The target is a protein from a Verrucomicrobiales bacterium that contains an RNA polymerase sigma-70 region 2 domain. Its site is a broad, largely helical surface that mixes hydrophobic patches with charged side chains, and the binder is a 64-residue, three-helix miniprotein. Nothing here was measured: the structures and all effects on binding are model predictions.

Target: MPQADSSNDQERFTRLLLESEPVILRSILVSIPHRADAREILQETAVALWRQFDTYDSNRPFLNWAMGYARIETRRFLARESRRAQLSRKAIEALEQEMQGTQAFDSGLEAHLATCLGKLNEKPRRLVQGYYHEGHSPKVLSQRENRSVEAIYKTIQRARRDLQACIERQLNSELA

Starting binder: MLTFKEYKDIILAFAEQAYRNAGLTEDEIQEQLGVAREMLKGIDEESAKQIAKIVLPYLLINPN

The two are predicted to dock like this:
């Protein structure tokens, strides 16, 4: 086997892993919200990914491929851990399926979200972005907009429903 | 900035949506949300914020 190929694979793997690792870790945390345990699962995932890197199809997003191994390692961890409250297997599978956001991480859904955000009037859009993306509390938004906290929350909830409907129309249009 | 509680609420809303989309029964959903709340007692605020940011797009896109 060529020695240059092996050395190049190590450098390429390290770059791909470092770029993906924060997202992988945070995805594990959704199922296992204990940082030490999630880091252990990430470490096992990284070992498994390296051992299987020769099988990685570079036409497939690395994060999507890596998340498959993270799911396996999460299940292995849960099989040996019995001392803490745990989600059931069915619940973990539900979370994983919801975040099989290979599609949501795929630029197609992000592009639809960006389009639909642009269709909101400026005020509802600003509130949604402030609340969800910037992490501003309804109290902070209330002060900035000079509106009650309840009014802010209701506007955000209406805008969320409008975004969901808009995204569904975009996806249905593509399927038709 | 959202409060620590509000970050946890986003995470729990995502979990509930995921459970419903996967077809868990209402009894299973309430049981698993109880487990999730217990697990989130041990989380630090920065981790809750980071998880909330990751799940937010799915919460907005995958309606029940």
């Amino acid at each position: 086997m060529p020695q240059a190929d092996s050395s190049n694979d190590q450098e390429r793997f390290t770059r791909l892993l470092l770029e993906s690792e924060p997202v992988i870790l945070r995805s594990i945390l959704v199922s296992i919200p204990h940082r030490a345990d999630a880091r252990e699962i990430l470490q096992e995932t990284a070992v498994a990914l390296w051992r299987q890197f020769d099988t990685y199809d570079s036409n497939r997003p690395f994060l999507n491929w890596a998340m498959g191994y993270a799911r396996i390692e999460t299940r292995r961890f849960l099989a040996r851990e019995s001392r803490r409250a745990q989600l059931s297997r069915k619940a973990i599978e539900a979370l994983e399926q919801e975040m099989q956001g290979t599609q949501a991480f795929d630029s197609g859904l992000e592009a639809h979200l960006a389009t639909c955000l642009g269709k909101l009037n400026e005020k509802p859009r600003r509130l949604v972005q402030g609340y969800y993306h910037e992490g501003h509390s309804p109290k902070v938004l209330s002060q900035r907009e000079n509106r009650s906290v309840e009014a802010i929350y209701k506007t955000i909830q209406r805008a969320r429903r409008d975004l969901q409907a808009c995204i569904e129309r975009q996806l249905n249009s593509e399927l038709a | 900035m959202l409060t620590f509680k509000e970050y946890k609420d986003i995470i729990l809303a995502f979990a509930e949506q995921a459970y419903r989309n996967a077809g868990l029964t209402e009894d299973e959903i309430q049981e698993q949300l109880g487990v999730a709340r217990e697990m989130l007692k041990g989380i630090d605020e920065e981790s809750a914020k980071q998880i909330a940011k990751i799940v937010l797009p799915y919460l907005l896109i995958n309606p029940n």

The first variant, F14->V, is predicted to weaken binding. In the binder's first helix, F14 lies across target L95, E98 and M99, whereas valine only grazes L95, and the binder docks differently. This patch seems to need the reach of the larger side chain.

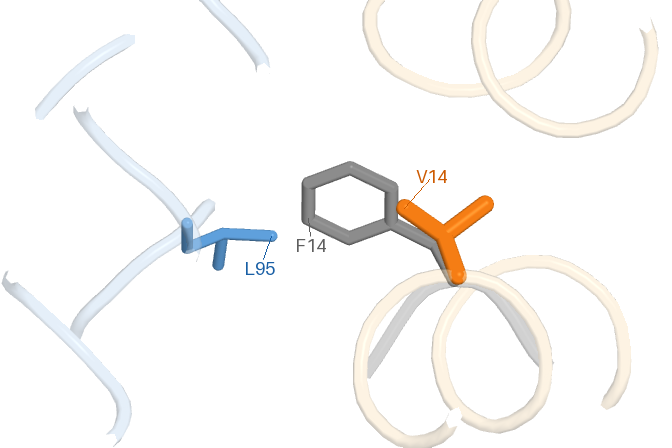
F14->V near target L95, with the old binder laid onto the new pose; the old side chain is gray, the new one orange and the target's residues blue. Throughout, dashed lines are the polar contacts of just the one model drawn; some don't hold up in repeat predictions, and the text doesn't count them.

Combining M1->T, A18->L, Y19->W and P63->K is also computed to be unfavorable. The pose changes: binder positions 18 and 19 leave target L95, the leucine going to S27 and V30 and the tryptophan to V30 and L87. Position 1 loses its backbone hydrogen bonds to target residues 135 to 137, while binder K63 pairs with target E168. No single edit can be blamed.

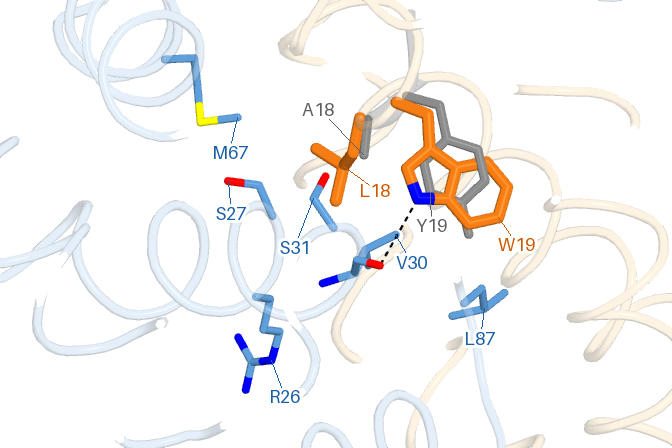
Y19->W and A18->L near target S27, V30 and L87, with the old binder laid onto the new pose.

Together, Y19->L, Q32->I, V35->D and P63->S give a large predicted loss, and the model finds no reliable placement for the binder. Three of the original residues contact the target stretch from A85 to L95, and the proline rests on target Q164. Aspartate at binder position 35 would put a charge against target A85 and L87, though that is only one suspect.

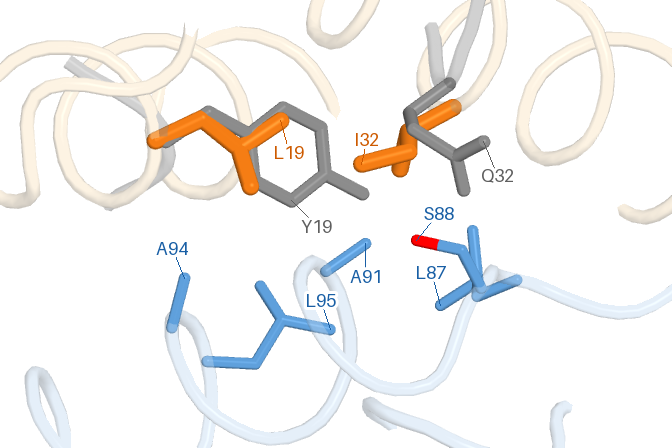
Q32->I and Y19->L near target L87, S88, A91 and L95, with the variant laid onto the earlier pose.

Y19->F is favored by the calculation and becomes the parent sequence. The first-helix ring still covers target A91 and L95, and this nonpolar surface plausibly suits it better without the hydroxyl. The gain comes despite the loss of binder L2's backbone hydrogen bond to target G135 and of binder L40's contact with target P33.

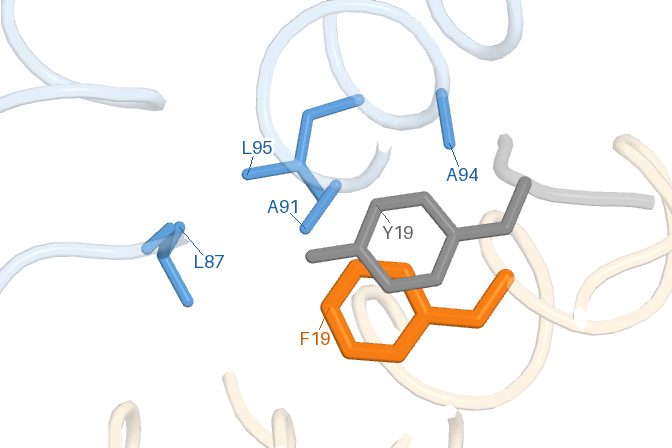
Y19->F beside target A91 and L95.

Q32->I on its own is strongly disfavored by the calculation, leaving the docking uncertain. From the second helix, the glutamine hydrogen-bonds to the backbone of target S88 and nestles against S88 and A91. Isoleucine cannot make that bond, and its β-branch may fit poorly. This edit could suffice to explain the earlier combination that contained it.

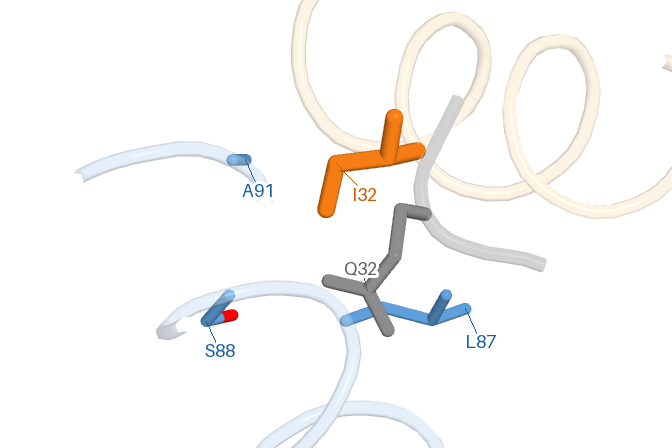
Q32->I near target L87, S88 and A91.

A18->R is predicted to weaken binding greatly, and no dependable complex emerges. The first-helix alanine sits close against target L95 and E98. Arginine might seem a natural partner for that glutamate, but there is probably no room for it.

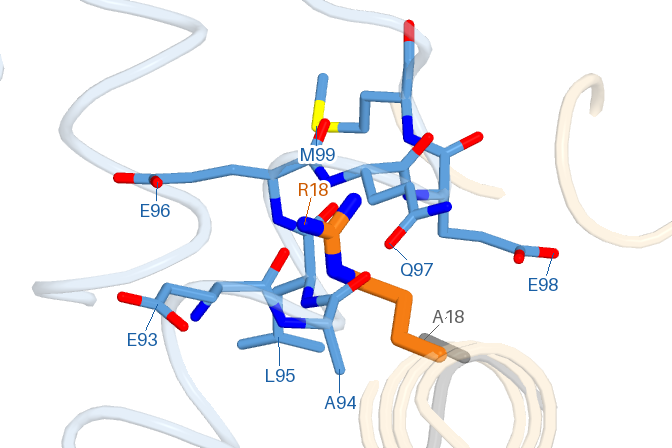
A18->R near target A94, L95 and E98, with the variant laid onto the earlier pose.

With L24->D the predicted loss is again large, and the binder's position is unresolved. L24, in the loop after the first helix, leans on target K90. Aspartate offers a complementary charge, so the result suggests that the leucine's nonpolar bulk matters more, either against the lysine's aliphatic stem or in shaping the loop.

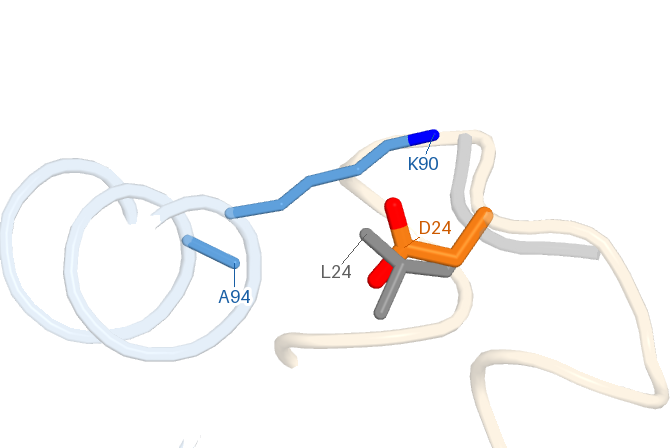
L24->D near target K90 and A94, with the variant laid onto the earlier pose.

I61->Y, in the third helix, is computed to be favorable and is carried forward. The local contacts do not explain why: isoleucine lies against target L109, Q164 and I167 and makes a backbone hydrogen bond to Q164, while tyrosine only brushes Q103, L109 and L171. Elsewhere, binder R20 picks up a hydrogen bond and packing with target Y153, and binder L40 regains target P33.

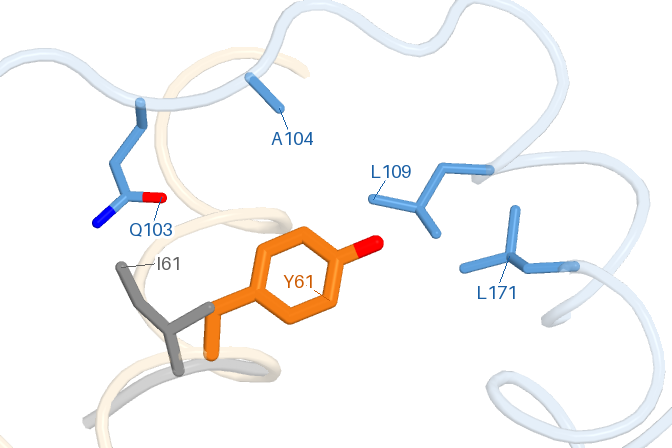
I61->Y near target Q103, L109 and L171, with the old binder laid onto the new pose.

I54->V leaves predicted binding about the same, so the parent sequence stays. Either side chain reaches from the third helix to target R26, suggesting that the extra carbon is dispensable. Nearby, binder Q50 and I51 gain contacts with target R26 and V30, while binder I43 loses target P33 and H34.

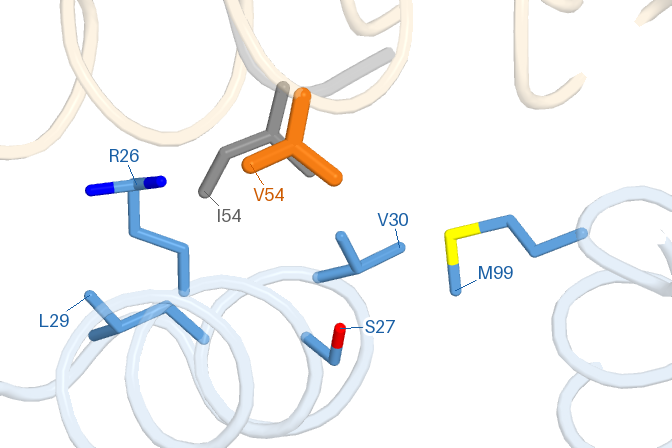
I54->V beside target R26 and V30.

The Q32->L variant is inferior by the score. Leucine touches target L87 and A91 but gives up the hydrogen bond to S88, and binder V35 comes away from target A85, Q86 and L87. The loss is milder than with isoleucine, but both results suggest that the amide helps hold the second helix against this target loop.

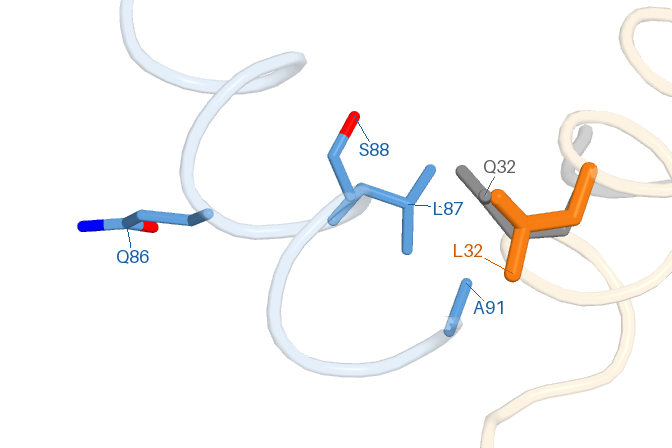
Q32->L beside target L87, S88 and A91.

M39->L is computed to be roughly neutral and is not kept. This second-helix position retains target L87 and its backbone hydrogen bond to target H34, while trading P33 for R84. Either flexible or branched nonpolar bulk appears acceptable here.

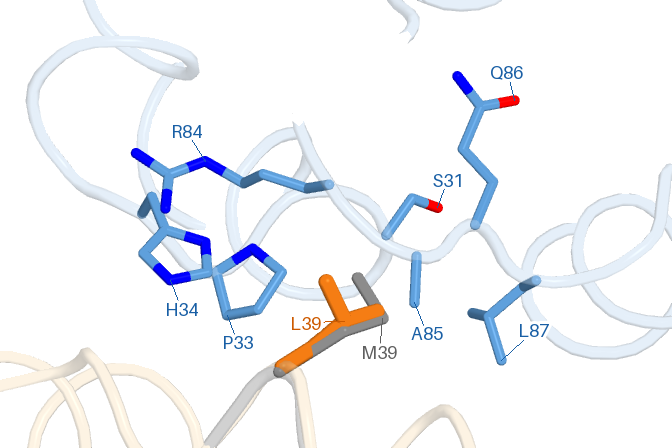
M39->L among target P33, H34, R84 and L87.

Y61->F likewise makes little predicted difference, and tyrosine stays. Phenylalanine settles on target L109, which tyrosine only skims, so the hydroxyl seems unnecessary. This variant and the previous one both lose the link from binder R20 to target Y153 at no evident cost, making it a doubtful explanation for the I61->Y gain.

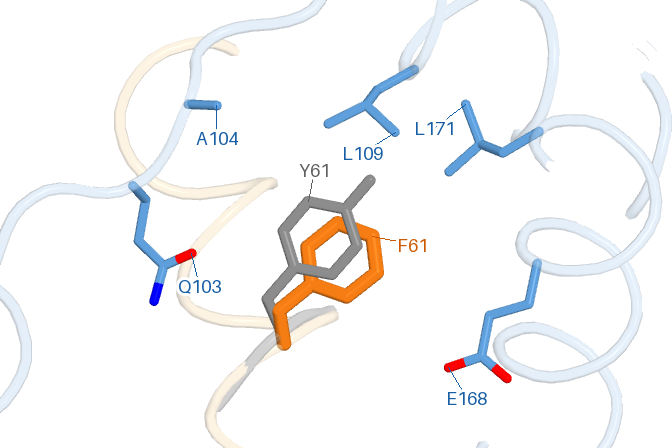
Y61->F near target Q103, L109 and L171.

The set L12->I, N21->K, V55->L and Y58->K is disfavored by the calculation. In the first helix, I12 keeps target Y132, and K21 replaces a hydrogen bond to target E98 with a salt bridge. In the third, L55 adds target M99 to V30, and K58 keeps the hydrogen bonds to the backbone of target M99 and G101 but loses Q103. Binder I43 and I51 also slip off target P33. The lost packing may outweigh the new charge pair, but the edits cannot be separated.

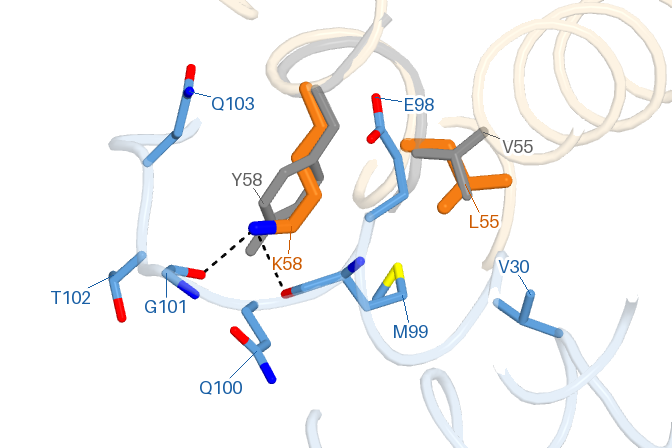
Y58->K and V55->L near target V30, M99, G101 and Q103.

K5->Q is predicted to strengthen binding and joins the parent sequence. Lysine, early in the first helix, merely rests on target H133. Glutamine keeps that contact and adds a hydrogen bond to it, a plausible source of the gain.

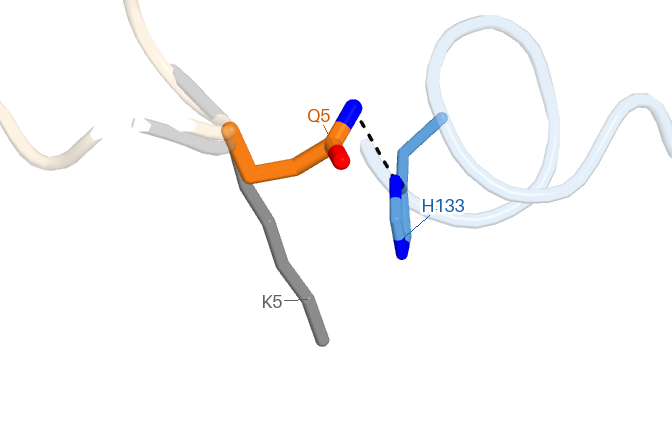
K5->Q beside target H133.

Making Q5->R, E26->D, R37->Y and M39->S together is computed to be highly unfavorable. Binder R5 still hydrogen-bonds to target H133, so the changes along the second helix look more suspect. The shorter D26 loses the hydrogen bond to target Y153, and Y37 bonds to the backbone of target H133 instead of Y131 and Y132. Serine at 39 gives up methionine's packing on target P33, A85 and L87, keeping only glancing contacts with P33 and H34. Their individual shares are unknown.

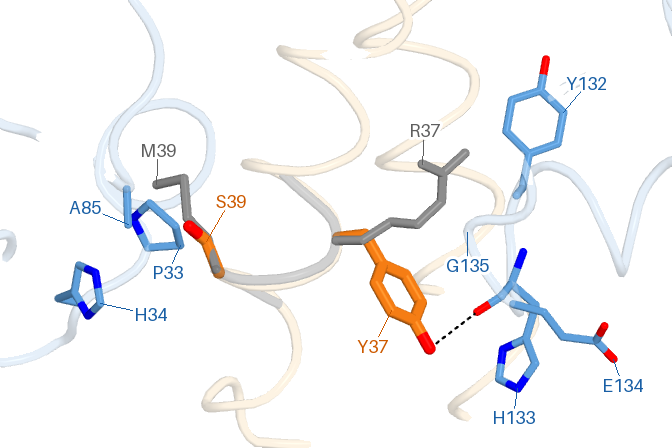
R37->Y and M39->S near target P33, H34, Y132 and H133.

The combination D9->V, N21->R, A36->F and L60->I yields a predicted gain and is kept. Binder V9 stays on target Y132 and H133, shedding a charge and a hydrogen bond, and R21 forms a salt bridge with target E98. In the second helix, F36 spans target P33 and L87, where alanine scarcely reached L87. I60 preserves leucine's contacts with target L109, Q164 and I167, and binder Y61 now packs against target L109 and L171. Fuller nonpolar packing and the charge pair are reasonable explanations, but no edit is tested alone.

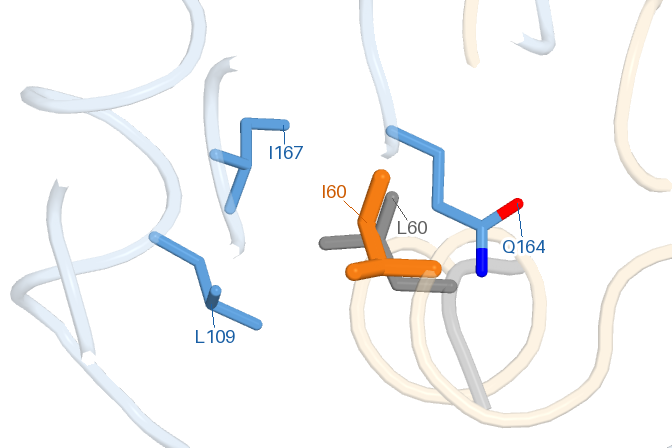
L60->I beside target L109, Q164 and I167.

This variant is the best overall, far superior to the start by the score and with a confidently modelled interface. It carries K5->Q, D9->V, Y19->F, N21->R, A36->F, L60->I and I61->Y.

Final binder: MLTFQEYKVIILAFAEQAFRRAGLTEDEIQEQLGVFREMLKGIDEESAKQIAKIVLPYLIYNPN

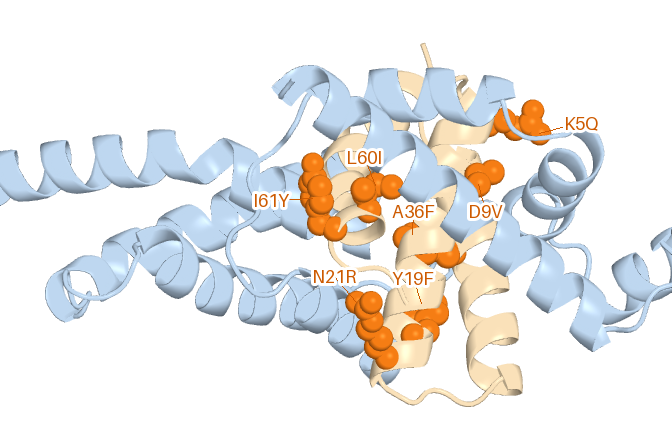
The whole final complex, with the target pale blue, the binder pale orange and the side chains that differ from the start as orange spheres.

The predictions favor a binder whose first helix fits closely over target A91, L95, E98 and M99, with phenylalanine at positions 14 and 19 and a small residue at 18. They also favor leucine at 24 against target K90, glutamine at 32 for the backbone of target S88, and glutamine at 5 for target H133. Position 61 does best with an aromatic ring near target L109, while 39 accepts methionine or leucine and 54 accepts isoleucine or valine. Binder V9, R21, F36 and I60 are supported only as a group. The changes they disfavor are shrinking 14, replacing the amide at 32 with an aliphatic side chain, and putting arginine at 18 or aspartate at 24, however inviting the opposite charge on the target looks.